Substitutions in a minibinder against a RelE/ParE family toxin

The target is a type II toxin-antitoxin system RelE/ParE family toxin from Betaproteobacteria.

Target sequence: MPGKASPAPPSANRPAASSPSMPRTRKPLELSPRAAREYHAELEYIAADDPHAAGLVFSRVERTLDLIERNPEIGTPGRLPGTREWPVARTSLTVIYRLRPTKIQVARILHQRRKFP

Starting binder: QDEKEYEKVKRKIKAALAKLQKYQAMLKKEEKKGSSKKKLEKIKKKVEKYEDEKVELFDEYFKFFLNQ

This is the structural model for those sequences.
């Protein structure tokens, strides 16, 4: 018992629905290290000037992540093979993610950019 | 398994941001009024408290994703 990963991170020990049949089957969603850093920095940047706006962005991203977790195929196929994109409503952010065999992995959370010529 | 802790951290983040907003707005208002240094210092301590709480909660939140 001691020395085992203490209160193990939920996702690593989350044999997620080790009873796959009773509730709806869904894969856990996680952020890649890059997506986590991007999103964390954005929240801190906004919160420095406007904690209320940071709260709105946080809630809107969480709503979007929950939607993707429940409906992984909702995203528009991305420009890169194997990715999908879904905008975070009423923000300048877009979630870019991959469907992996055991999880949904958010690869990036990016500001919409001025686009191509 | 700790999906309840994840949801709890999310609720705490929203609450901390709301408190931070409240005290930042109060500080700006009292500064504009020229309130006493003692009163301003009390409000600054509240702002600092909730800024610290925000930082800690964001760190906790993102650990849920980085340890998966």
């Amino acid at each position: 018992m001691p020395g085992k990963a203490s209160p193990a991170p939920p996702s690593a020990n989350r044999p997620a629905a080790s009873s796959p049949s009773m509730p709806r089957t869904r894969k856990p969603l996680e952020l890649s290290p890059r997506a986590a850093r991007e999103y964390h920095a954005e929240l801190e940047y906004i919160a420095a000037d406007d904690p209320h706006a940071a709260g709105l962005v946080f809630s809107r991203v969480e709503r979007t992540l929950d939607l993707i977790e429940r409906n992984p195929e909702i995203g528009t196929p991305g420009r890169l093979p194997g990715t999908r994109e879904w905008p975070v409503a009423r923000t300048s952010l877009t979630v870019i993610y991959r469907l992996r065999p055991t999880k949904i992995q958010v690869a990036r959370i990016l500001h919409q950019r001025r686009k191509f010529p | 398994q700790d999906e309840k802790e994840y949801e709890k951290v999310k609720r705490k983040i929203k609450a901390a941001l709301a408190k931070l907003q409240k005290y930042q707005a109060m500080l700006k208002k009292e500064e504009k009024k020229g309130s006493s240094k003692k009163k301003l210092e009390k409000i600054k301590k509240k702002v600092e408290k909730y800024e610290d709480e925000k930082v800690e909660l964001f760190d906790e939140y993102f650990k849920f994703f980085l340890n998966q």

All structures and binding effects here are computed predictions, not measurements.

1. If L17N goes ahead, the starting design is predicted to remain the better binder by far. L17, in the binder's first helix, rests against target P51 and A54, and the mutant cannot be placed reliably on the target. Asparagine is shorter and polar, so it probably covers this nonpolar patch poorly. The starting binder stays as the working design.

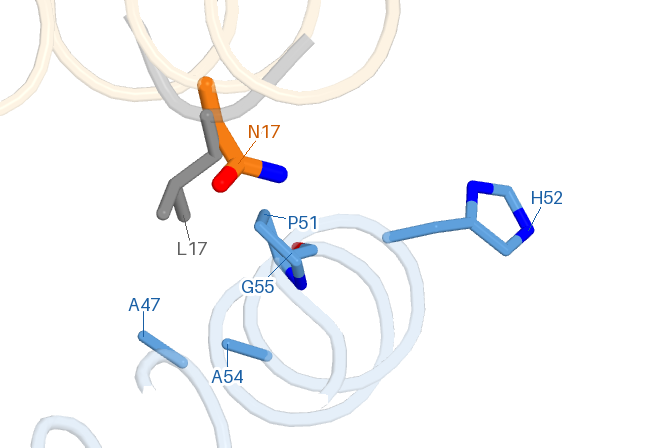
L17N, laid onto the earlier pose near target P51 and A54, with the old side chain gray, the new one orange and target residues blue. Throughout, dashed lines are the polar contacts of just the one model drawn; the text goes by what most predictions agree on, which may be fewer bonds.

2. Following L20F and Q24D, the target is expected to be bound much more weakly than by the working design. Both original residues lie further along the first helix and touch target P51, but the mutant has no dependable pose. A bulky ring at 20 could crowd the proline, or a charge at 24 could sit badly beside it. The pair is dropped.

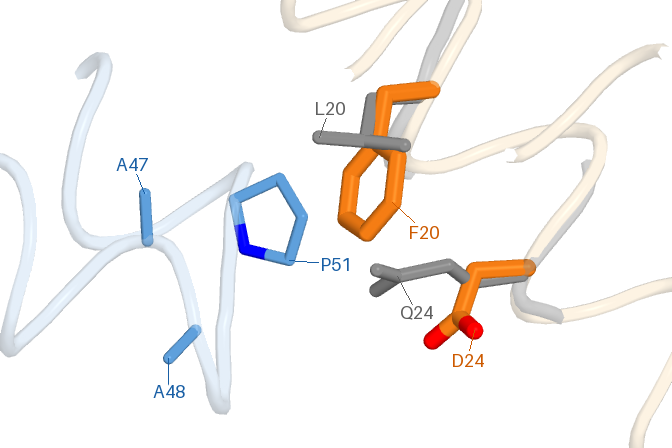
L20F and Q24D, laid onto the earlier pose near target A47, A48 and P51.

3. With I13F and L66V in place, the target is engaged far less well in the model. Binder I13, in the first helix, leans on target F58, while L66, at the end of the second, meets target P33. The mutant's placement is uncertain. Extra bulk at 13 or shorter reach at 66 could be responsible, and neither substitution is kept.

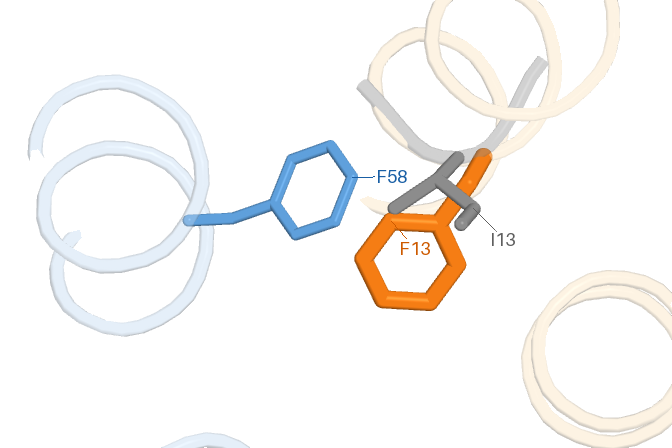
I13F, laid onto the earlier pose beside target F58.

4. The flag on L17Y is a predicted affinity gain. Tyrosine keeps the leucine's contacts with target P51 and A54 and extends to G55. Alanine and glycine leave a helix surface exposed, which plausibly suits a flat ring. Elsewhere, binder F58 trades target E44 for the target's own F58, and binder F65 trades E30 for L65. This mutant becomes the working design.

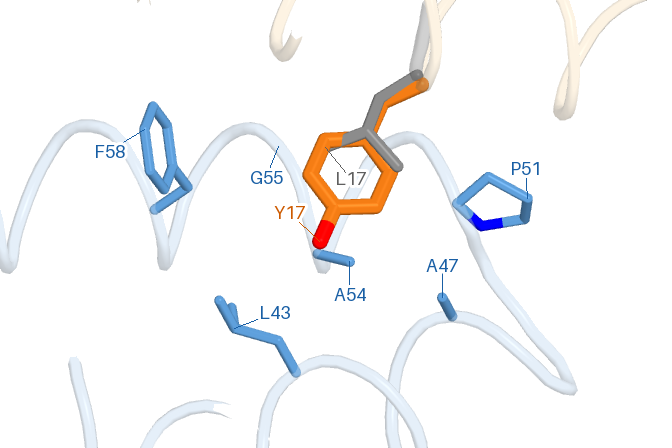
L17Y, with target L43, A47, P51, A54, G55 and F58.

5. Think of K54R as a large downgrade to predicted binding. Binder K54, in the second helix, forms a salt bridge with target E44. Arginine preserves the charge, yet no convincing pose emerges. Its larger head group may fit poorly, though the contacts do not show why the effect is so severe. Lysine stays.

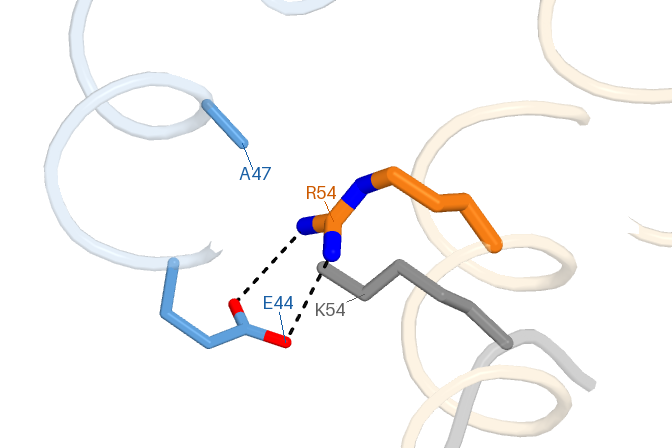
K54R, near target E44 and A47.

6. If Y17L and K54Q go ahead, the working design should be much the stronger binder, according to the prediction. The pose shifts: binder L17 now meets target G55 and L56, and Q54 hydrogen-bonds to the G55 backbone instead of pairing with E44. Binder Y6, K14 and L20 lose their contacts with target E62, F58 and P51, respectively. Leucine at 17 supported the original pose in the starting binder, which points to K54Q for the shift, although giving up the tyrosine probably costs something too. Both are discarded.

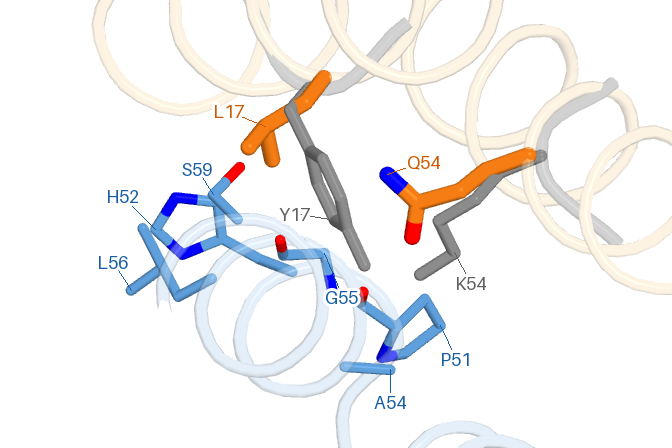
Y17L and K54Q, with the old binder laid onto the new pose near target P51, H52, G55 and L56.

7. Following Q24F and L66M, the target is predicted to be bound better than by the working design. Binder Q24 touches only target P51, whereas phenylalanine spreads across A48, D49 and P51. At the other end, binder L66 by now only grazes target L31, while the longer, flexible methionine reaches P33 and A36. Both appear to add nonpolar coverage at the edges of the interface, so the credit cannot be divided. Both join the working design.

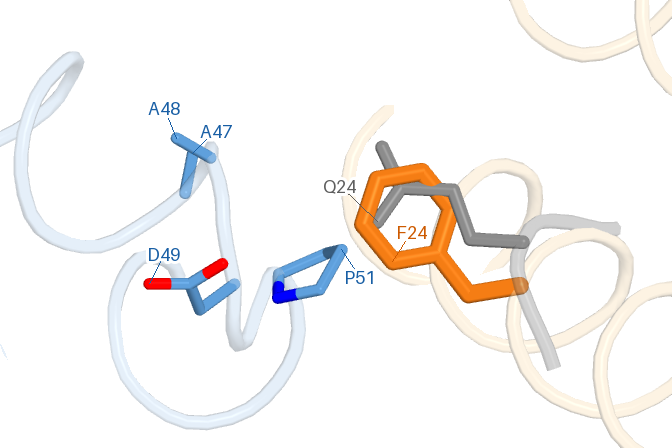
Q24F, with target A47, A48, D49 and P51.

8. With L20I in place, the modelled engagement of the target is far worse. Leucine and isoleucine both contact target P51, so the contacts leave this unexplained. Isoleucine branches closer to the backbone and favors helices less, which may disturb the local fit. Leucine is retained.

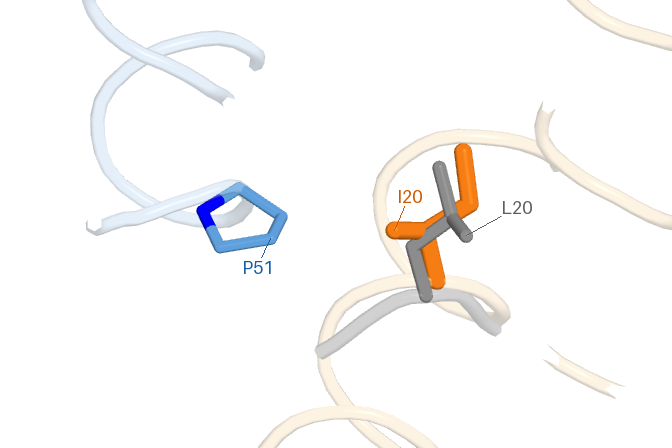
L20I, beside target P51.

9. The flag on K54H and Y61H is a large predicted affinity loss. In the working design, binder K54 pairs with target E44, and Y61, in the same helix, lies against target F58 and E62 and hydrogen-bonds to E62. The mutant finds no reliable pose. Histidine is shorter than either residue and mostly neutral, so it may replace neither well. The working design is unchanged.

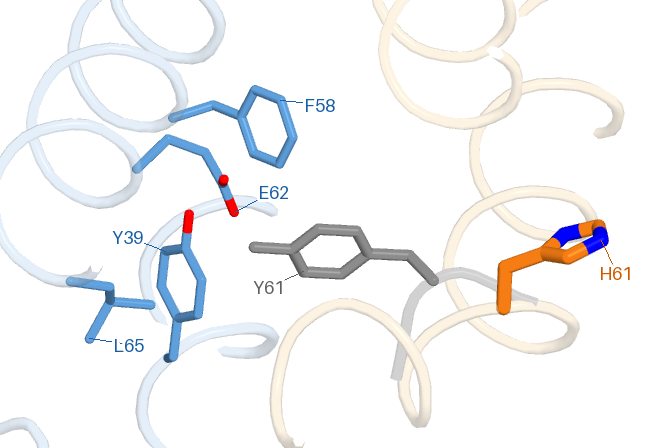
Y61H, laid onto the earlier pose near target Y39, F58, E62 and L65.

10. Think of I13Y as a severe downgrade to expected binding. Isoleucine's contact with target F58 gives way to a model with no trustworthy placement. Here the substitution stands alone, and together with the I13F mutant it suggests that an aromatic ring is too bulky for this spot. Isoleucine stays.

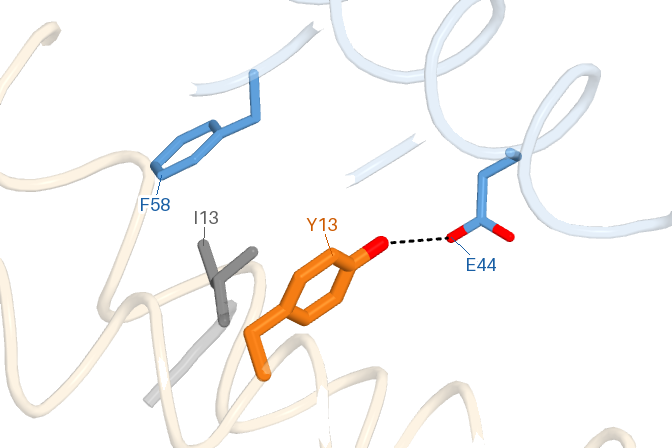
I13Y, near target E44 and F58.

11. If Y17W and F65R go ahead, the working design is computed to bind far better than the mutant. Tryptophan keeps the tyrosine's partners and adds target L43, A47 and F58. Arginine, late in the second helix, gives up the phenylalanine's contact with target L29, keeps L31 and L65, and forms salt bridges with E62 and D66. These gains do not explain the result. However, binder Q21 loses its hydrogen bond to the target H52 backbone and binder F58 parts from target F58, so the larger ring may be displacing its neighbors. The pair is not adopted.

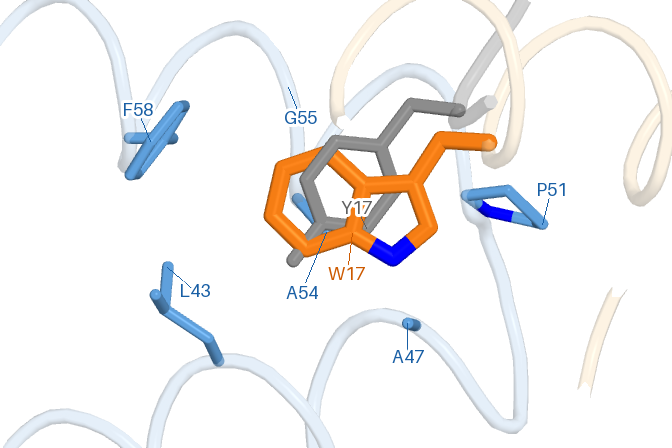
Y17W, with target L43, A47, P51, A54, G55 and F58.

12. Following Y17R and N67D, the target is expected to be bound far worse. Binder Y17 covers the patch around target P51, and N67, in the binder's tail, touches target E30. The mutant's pose is unresolved. Arginine would bring charge onto a nonpolar surface, and aspartate could repel E30, so either may be at fault. Neither goes forward.

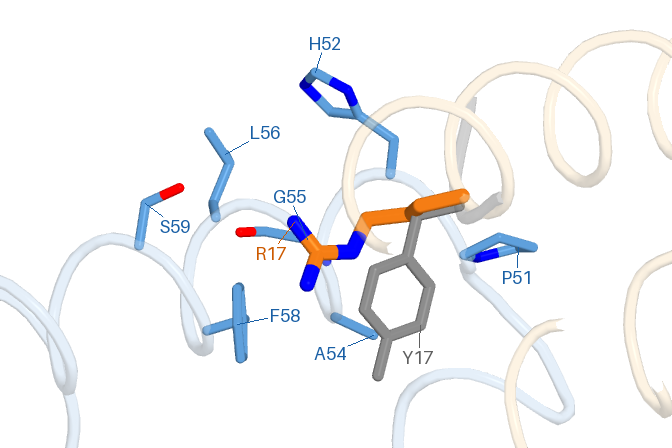
Y17R, laid onto the earlier pose near target P51, A54, G55 and F58.

13. With Y6E and I13V in place, the target is engaged much more weakly in the prediction. Binder Y6, early in the first helix, hydrogen-bonds to target E62, while glutamate makes no stable contact and may be repelled. Valine still touches target F58, but binder K10 loses that ring and Y17 loses target P51. The missing hydrogen bond and the smaller side chain could both contribute. The mutant is set aside.

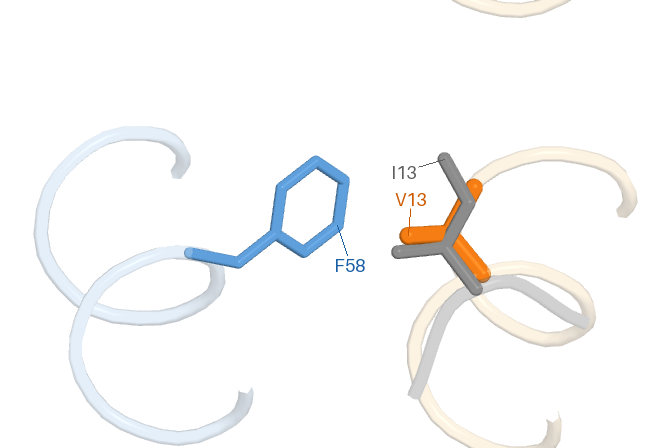
I13V, with the old binder laid onto the new pose beside target F58.

14. The flag on F65D and N67Q is a steep drop in predicted affinity. Aspartate keeps the contact and backbone hydrogen bond with target L31, but loses the phenylalanine's packing against L29 and L65. It also brings negative charge near target E62 and D66. Glutamine at 67 turns a simple contact with target E30 into a hydrogen bond. The aspartate looks the likelier cause, though it is not tested alone, and both are left behind.

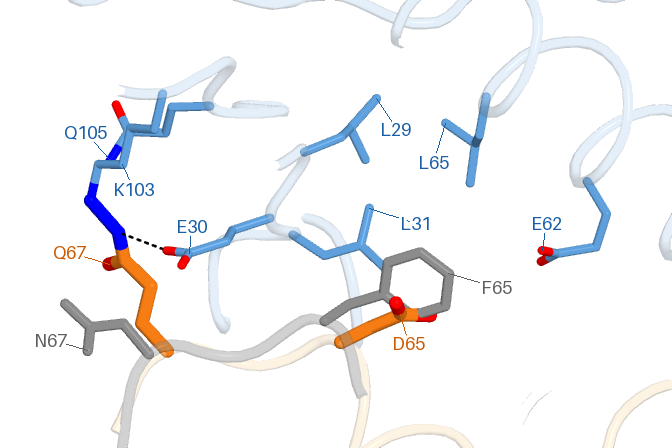
F65D and N67Q, near target L29, E30, L31, E62 and L65.

15. Think of F58A and F62G as a major downgrade to modelled binding. In the second helix, binder F58 sits against target H40, L43 and F58, and binder F62 against target L31, A36, Y39 and H40. Without these rings the mutant has no credible pose. The substitutions probably hollow out the hydrophobic center of the interface, and glycine may also weaken the helix. Both phenylalanines stay.

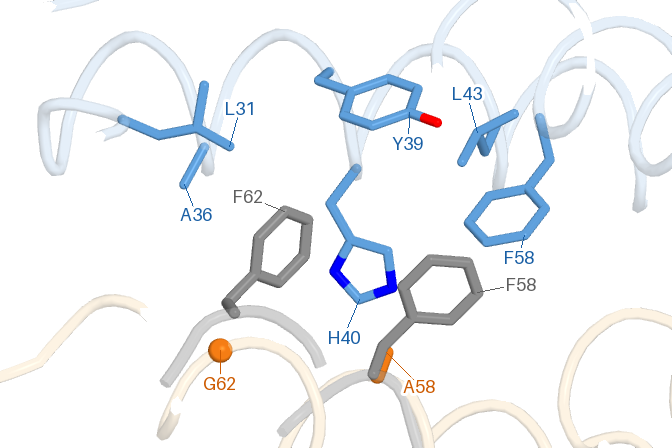
F58A and F62G, laid onto the earlier pose near target L31, A36, Y39, H40, L43 and F58.

16. If Q21T and F65R go ahead, the working design is predicted to be outperformed. Threonine gives up the glutamine's contact with target P51 but still touches H52 and hydrogen-bonds to its backbone. Arginine loses target L29, retains L65 and the backbone bond to L31, and adds salt bridges with E62 and D66. Binder Y61 gains target Y39 and M66 gains L31, while the bridge from binder K54 to target E44 disappears, so that bridge seems dispensable here. Neither substitution is isolated, but arginine's presence in this mutant makes tryptophan the stronger suspect in mutant 11. Both are kept.

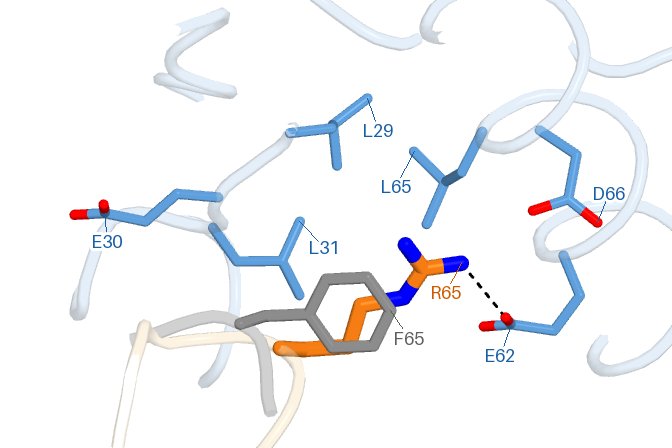
F65R, with target L29, E30, L31, E62, L65 and D66.

The best design overall is mutant 16, which carries L17Y, Q21T, Q24F, F65R and L66M. It has a confidently modelled interface and is predicted to bind far better than the starting design.

Final binder: QDEKEYEKVKRKIKAAYAKLTKYFAMLKKEEKKGSSKKKLEKIKKKVEKYEDEKVELFDEYFKFRMNQ

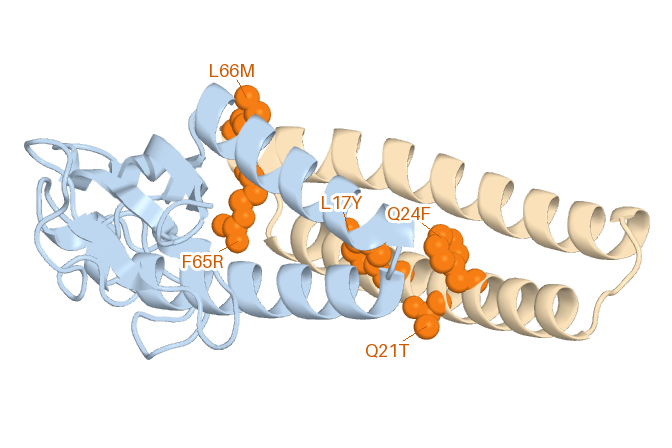
The final complex, with the target pale blue, the binder pale orange and the side chains that differ from the start as orange spheres.

The predictions favor a hydrophobic center on this target, with binder F58 and F62 covering the surface around target L31, Y39, H40 and L43, and binder I13 and Y61 against target F58. Around target P51, they favor tyrosine at binder position 17 and leucine at 20. The best design extends this coverage with F24 at one end and M66 at the other, while T21 holds the target H52 backbone. The acidic patch at target E62 and D66 appears to want hydrogen-bond donors and positive charge, supplied by binder Y6, Y61, K10 and R65.

The predictions argue against tyrosine at binder position 13, asparagine at 17, isoleucine at 20 and arginine at 54. Lysine is the safest choice at 54, even though its salt bridge does not persist. On weaker evidence from paired substitutions, they also discourage tryptophan or arginine at 17, acidic residues at 6 or 65, and removing the rings at 58 and 62.